# Tuning an antibody Fv against YojE

The target, YojE from Bacillales (possibly a single domain): MTENDTSEELLQAYLNIWNNRSVQHEHQQGKKGILSELVRRELLDENAHPRVRKSVYEKFYYSMKRLAESDLSSDKIHALTTVYLSEMEQLT

The starting Fv: VH: QVQLVQSGAEVKKPGASVKVSCKASGYTFTDLYMNWVRQATGQGLEWMGWIYPGKDITGYAQKFQGRVTMTRNTSISTAYMELSSLRSEDTAVYYCARNMDIPFSNAMDYWGQGTTVTVSS VL: QSVLTQPPSVSAAPGQKVTISCSGSSSNIGSKGVSWYQQLPGTAPKLLIYDNFLRPSGIPDRFSGSKSGTSATLGITGLQTGDEADYYCGTRDTSGDIHLVFGGGTKLTVL

Binder residues carry H: or L: for the heavy or light chain, while unprefixed residues, such as H49 and L15, belong to the target. Numbering is sequential along each chain.

The site combines helices and loops. At the start, CDR-H3 rests against helical Y14, L15, W18, L38, R41 and E42, with CDR-L2 alongside. Both chains reach the loop running from E46 to R53.

All structures and outcomes here come from computation, not from measurement. Each mutant is made from, and compared with, the best design so far, called the incumbent.

## L:R92→K and L:G96→E

In CDR-L3, L:R92 hydrogen-bonds to the E46 backbone near the like-charged R53, while L:G96 has no lasting contact. What do lysine and glutamate do here?

Result: The mutant ranks about the same, and the incumbent stays. L:K92 only grazes E46 and N47, and L:E96 finds no partner, suggesting that the arginine's bond is dispensable.

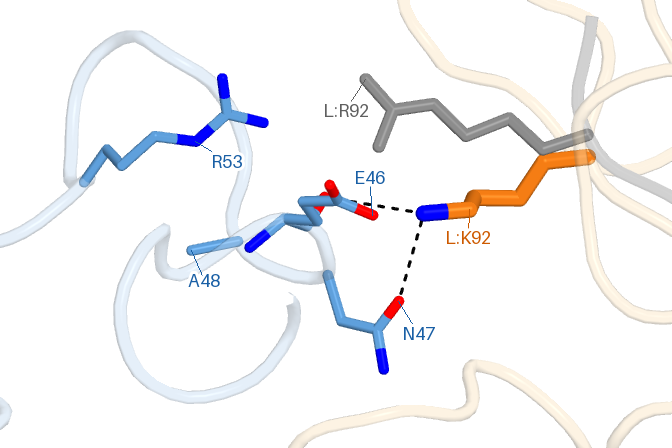
L:R92→K, with the old side chain gray, the new one orange, and target residues E46, N47, A48 and R53 blue. The close-ups each come from a single predicted structure, whose polar contacts are dashed; the text goes by what most predictions agree on, which may be fewer bonds.

## L:S57→M

L:S57 in CDR-L2 has no regular partner. Does a longer, hydrophobic side chain matter?

Result: Predicted binding is essentially unchanged, so serine stays. Methionine reaches S22 and V23, perhaps too exposed a surface to reward the contact.

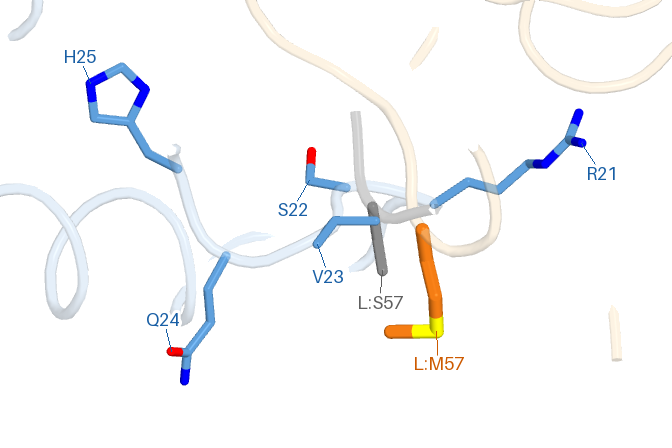
L:S57→M beside target residues R21 to H25.

## H:I102→V

H:I102 in CDR-H3 leans on W18. What follows from removing a methyl group?

Result: The mutation is predicted to improve binding and enters the incumbent. Valine still meets W18, while H:N106 gains a hydrogen bond to N47 and the H:F104 backbone loses one. The smaller side chain may let the loop settle more comfortably.

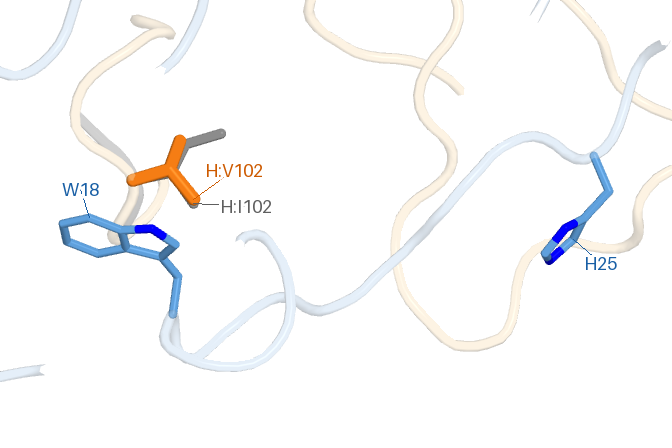
H:I102→V with target W18 and H25.

## L:F53→Y and L:D97→Q

L:F53 in CDR-L2 lies against Q24 and I34, and L:D97 in CDR-L3 hydrogen-bonds to H49. How do an added hydroxyl and a neutral amide fare?

Result: The pair ranks worse and is dropped. Tyrosine keeps only I34, and glutamine touches H49 without the bond. The H:T58 backbone releases R51, although CDR-H3 gains backbone bonds to N47. Either mutation could be responsible.

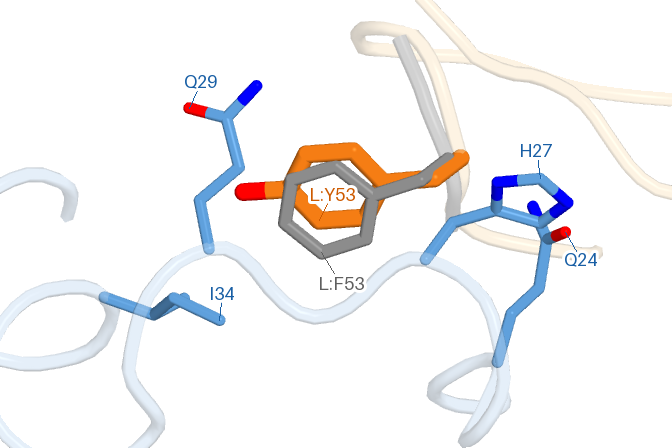
L:F53→Y among target Q24, H27, Q29 and I34.

## H:D109→T and L:R55→D

H:D109 in CDR-H3 brushes N20, while L:R55 in CDR-L2 hydrogen-bonds with S22 and V23. What if one charge is removed and the other reversed?

Result: The ranking holds about level, and neither is kept. H:T109 has no stable contact, L:D55 skims H25, and other contacts with N20, R21 and S22 vanish. This target loop may contribute little.

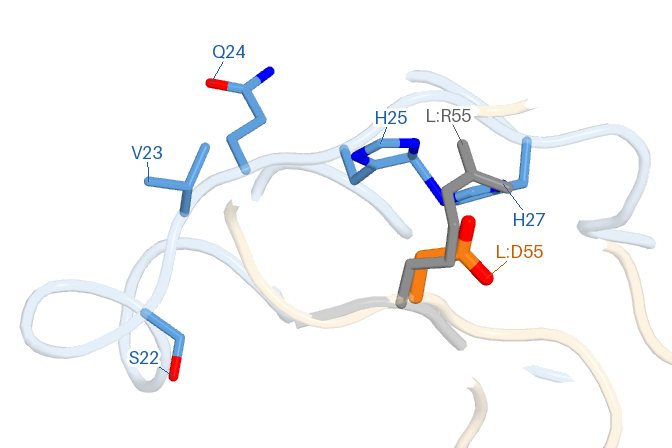
L:R55→D near target S22, V23 and H25.

## H:I57→L and L:D51→Y

H:I57 in CDR-H2 touches V52, and L:D51 in CDR-L2 forms a salt bridge with R41. How do leucine and tyrosine compare?

Result: Together they are predicted to boost binding, and both are carried forward. Leucine retains V52. Tyrosine lies against I34, E37, L38 and R41, hydrogen-bonding to E37 and R41, and the L:S31 backbone also bonds to R41. Broader coverage of this helix plausibly outweighs the salt bridge, though leucine's share is unknown.

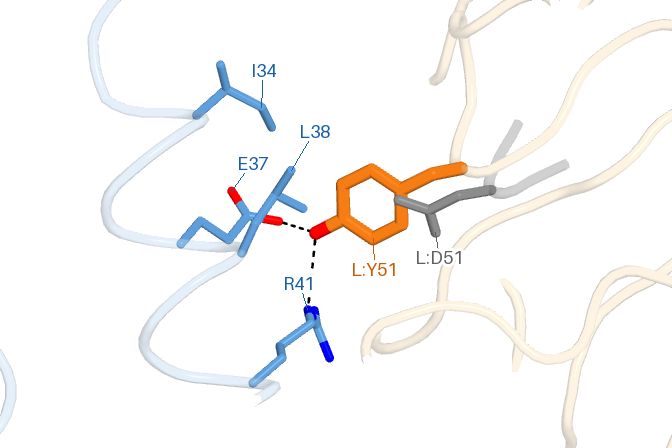
L:D51→Y with target I34, E37, L38 and R41.

## L:R55→H and L:S57→Q

In this incumbent, L:R55 just reaches E26, and L:S57 lacks a consistent partner. Do different polar side chains alter the picture?

Result: No real change is predicted, and the incumbent stands. L:H55 bonds to S22 through its backbone, which needs no particular side chain, and L:Q57 remains unengaged.

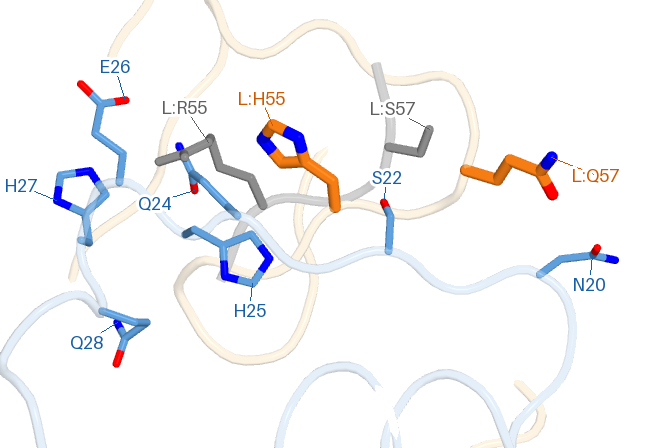
L:R55→H and L:S57→Q near target N20, S22 and Q24 to Q28.

## H:D101→Q

H:D101 in CDR-H3 has glancing contact with W18 and N20. Does its charge count?

Result: Glutamine ranks about level and is not adopted. It only brushes W18, so the position seems peripheral. Elsewhere, H:K55 meets V52 without evident benefit.

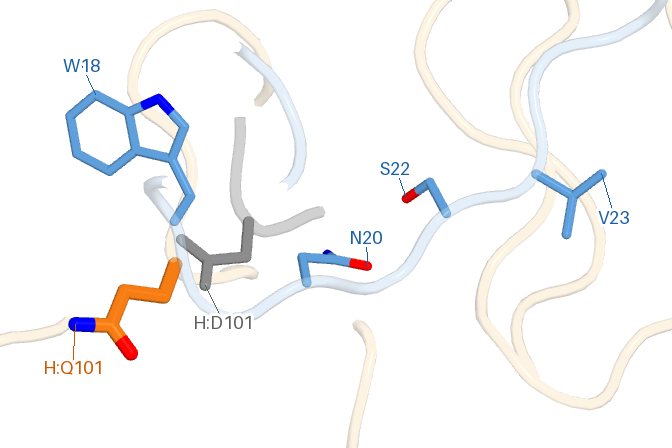
H:D101→Q with target W18, N20, S22 and V23.

## L:D97→H and L:I98→H

Here L:D97 grazes H49 and P50, while its CDR-L3 neighbour L:I98 rests on A48 and H49. What do adjacent histidines bring?

Result: Predicted binding stays much the same, and the incumbent remains. L:H97 makes a backbone bond to H49, L:H98 contacts P50, and the H:V102 backbone bonds to N47. The new contacts may simply offset those lost.

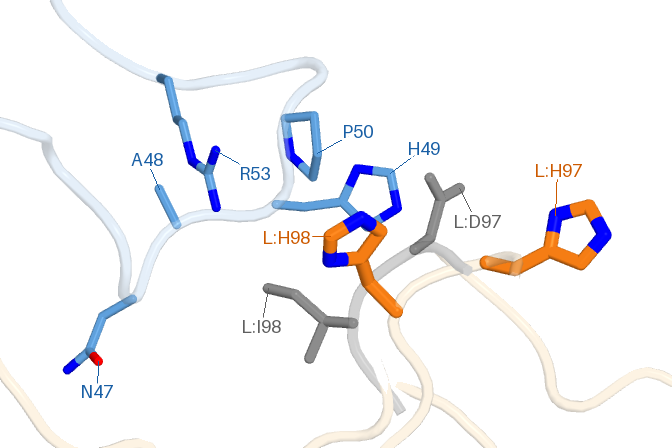
L:D97→H and L:I98→H beside target N47 to P50 and R53.

## L:K32→R and L:Y50→F

L:K32 in CDR-L1 forms a salt bridge with E46 close to the positive R41. Framework residue L:Y50 lightly touches L15. What comes of these conservative swaps?

Result: This mutant ranks better and becomes the incumbent. Arginine keeps the bridge, though now near R53 as well as R41. Phenylalanine settles against S22, and the H:V102 backbone bonds to N47. A more spread-out charge or a less polar ring might help, but their effects cannot be separated.

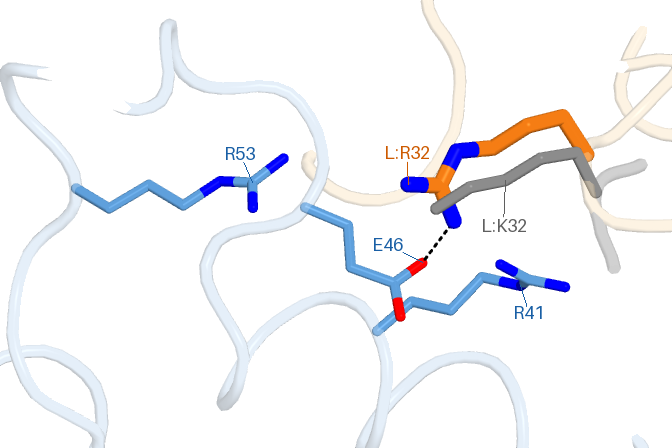
L:K32→R among target R41, E46 and R53.

## L:F53→S

The L:F53 ring now sits against H25 and I34. What happens with a small polar residue instead?

Result: Serine is predicted to impair binding severely and is discarded. It only skims Q28, and the bond from H:V102 to N47 disappears. Losing hydrophobic cover over I34 is a likely cause.

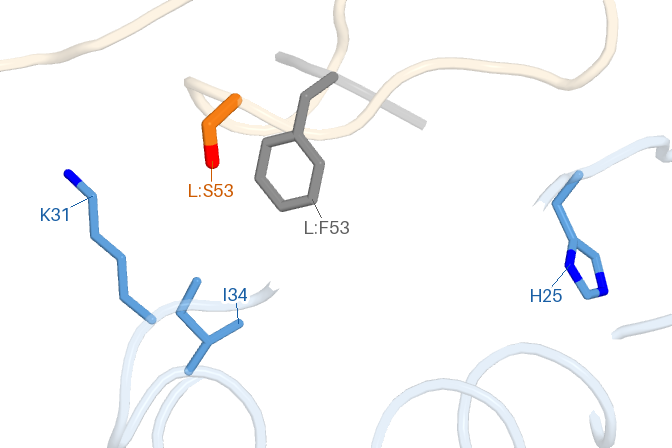
L:F53→S with target H25, K31 and I34.

## L:I98→R

L:I98 contacts A48 and H49. How does a long, charged side chain do there?

Result: The ranking hardly moves, so isoleucine stays. Arginine still lies along H49 and bonds to the N47 backbone, possibly compensating for the lost A48 contact.

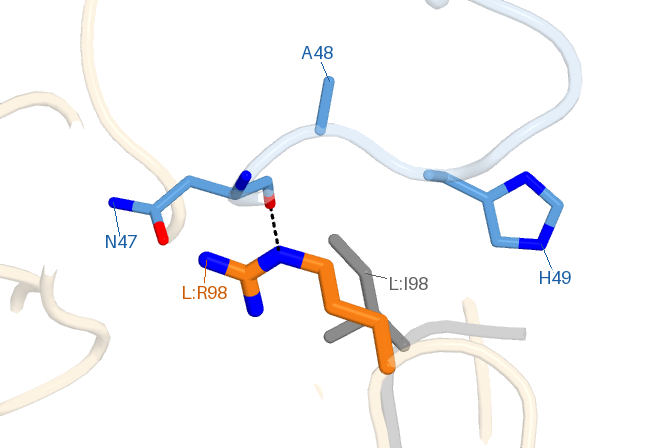
L:I98→R beside target N47, A48 and H49.

## L:Y51→D and L:R92→K

L:Y51 covers L38 and R41 and hydrogen-bonds to E37 and R41, while L:R92 bonds to the E46 backbone. What if the original aspartate returns, accompanied by lysine?

Result: The mutant ranks far worse and is rejected. Aspartate restores the R41 salt bridge but gives up E37 and L38. L:S31 releases R41, and the CDR-H3 bonds to N47 rearrange. Lysine preserves the arginine's contacts and was tolerated in an earlier pair, so suspicion falls on losing tyrosine.

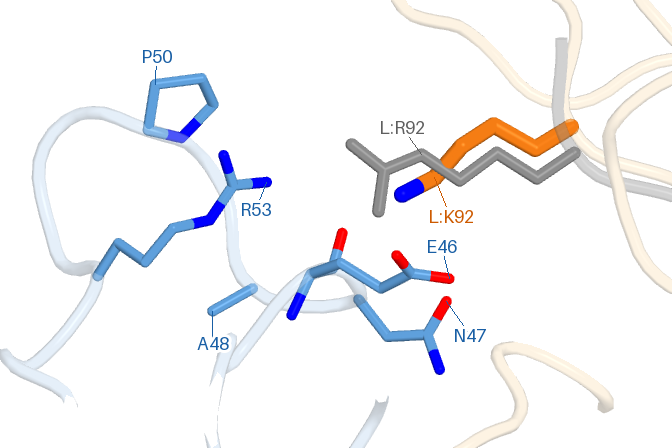
L:R92→K near target E46, N47 and R53.

## L:F53→V and L:S57→K

L:F53 meets H25 and I34, and L:S57 now pairs backbone to backbone with R21. How do valine and lysine perform?

Result: They are predicted to diminish binding, and neither is kept. Valine scarcely reaches I34, lysine pairs with S22 instead, and CDR-H3 contacts shift, with H:F104 leaving R41. Valine may be too short to replace the ring, although lysine could contribute.

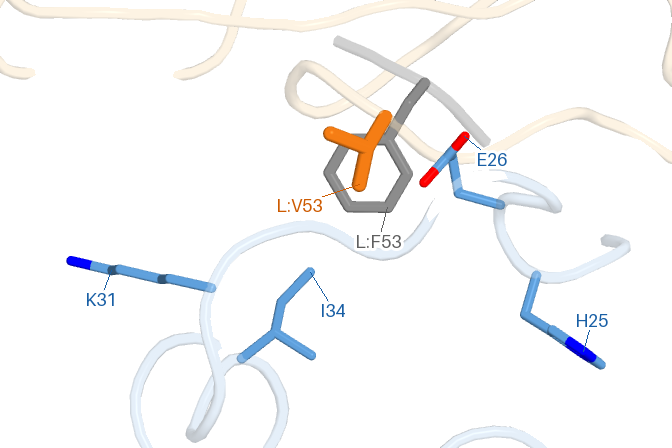
L:F53→V with target H25, E26, K31 and I34.

## H:M100→L and H:N106→T

Within CDR-H3, H:M100 grazes N20 and H:N106 rests against N47. What effect do leucine and threonine have?

Result: The two designs rank about equally, leaving the incumbent in place. Leucine brushes R21 and threonine maintains the N47 contact, so each seems an adequate substitute. Added contacts elsewhere with N19, V23 and H25 bring no clear gain.

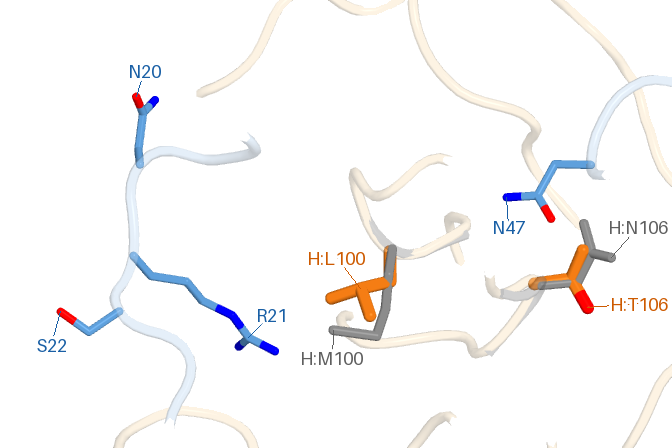
H:M100→L and H:N106→T with target N20, R21, S22 and N47.

## L:L54→F

L:L54 in CDR-L2 sits against L15. Does a larger, aromatic side chain make a difference?

Result: Predicted binding is about the same, and leucine is retained. Phenylalanine reaches L11, Q24 and L38 as well as L15. The contacts do not explain why that wider reach earns nothing.

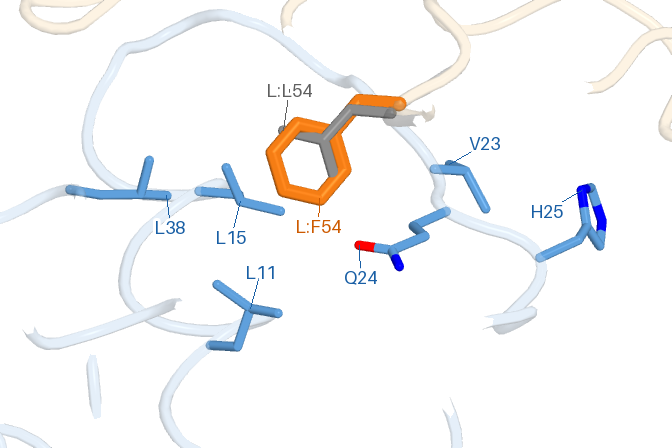
L:L54→F among target L11, L15, Q24 and L38.

## L:L54→H

What if the same leucine, still facing L15, becomes histidine?

Result: A large loss of binding is predicted, so leucine stays. Histidine still touches L15, but H:F104 and L:Y51 no longer lie against R41, and H:V102 loses its N47 bond. Since phenylalanine is tolerated, polarity is a likelier problem than ring size.

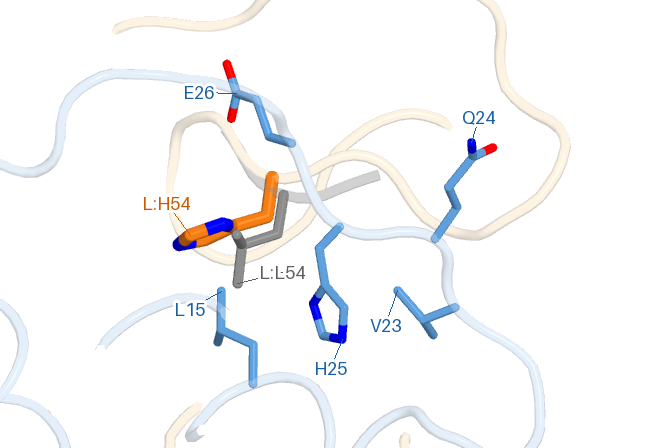
L:L54→H near target L15 and V23 to E26.

## H:V102→S and L:D97→Y

H:V102 contacts W18 and bonds to N47 through its backbone, while L:D97 hydrogen-bonds to H49. Where do serine and tyrosine leave the design?

Result: It ranks far worse, and the incumbent holds. Serine keeps the backbone bond but loses W18, and tyrosine touches H49 without bonding. Uncovering the tryptophan, losing the H49 bond, or both could account for the drop.

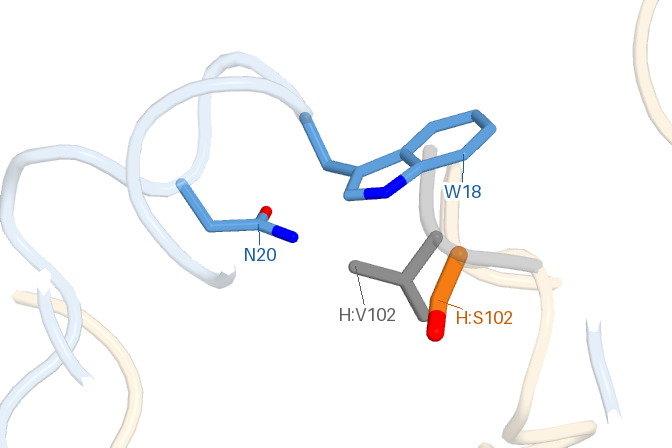
H:V102→S with target W18 and N20.

## The final design and what YojE wants

The best design overall: VH: QVQLVQSGAEVKKPGASVKVSCKASGYTFTDLYMNWVRQATGQGLEWMGWIYPGKDLTGYAQKFQGRVTMTRNTSISTAYMELSSLRSEDTAVYYCARNMDVPFSNAMDYWGQGTTVTVSS VL: QSVLTQPPSVSAAPGQKVTISCSGSSSNIGSRGVSWYQQLPGTAPKLLIFYNFLRPSGIPDRFSGSKSGTSATLGITGLQTGDEADYYCGTRDTSGDIHLVFGGGTKLTVL

It carries H:I57→L, H:I102→V, L:K32→R, L:Y50→F and L:D51→Y. It ranks far better than the start, and its predicted interface is moderately confident.

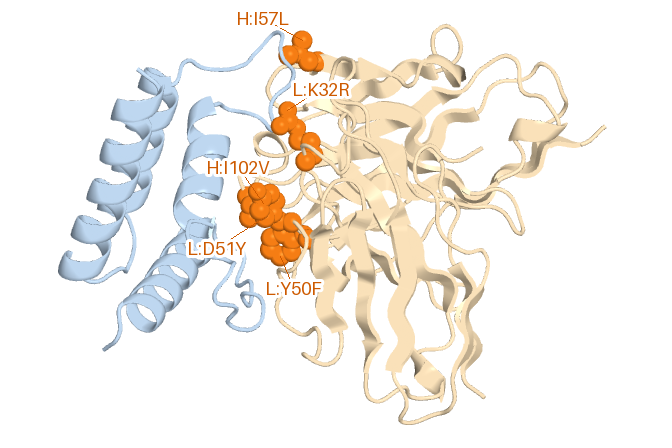
The final complex, with the target pale blue, the binder pale orange and side chains that differ from the start as orange spheres.

On the helices, the predictions favor hydrophobic cover: valine over isoleucine at H:102 against W18, phenylalanine at L:53 against I34, and leucine or phenylalanine at L:54 against L15. H:F104, never varied, spans Y14, L15, L38 and R41. At L:51, designs whose tyrosine both covers the helix and hydrogen-bonds to E37 and R41 outrank those with aspartate, though the evidence comes from paired mutations.

Along the loop from E46 to R53, the favored design offers a positive L:R32 to E46, CDR-H3 backbone bonds to N47, a hydrogen-bonding L:D97 to H49 and an aliphatic H:L57 to V52. The mutations tried at L:55, L:98 and H:101 make little predicted difference.

The predictions argue against a small side chain at L:53, histidine at L:54 and, less certainly, serine at H:102. They favor preserving the nonpolar fit on the helices over simply adding contacts around its edge.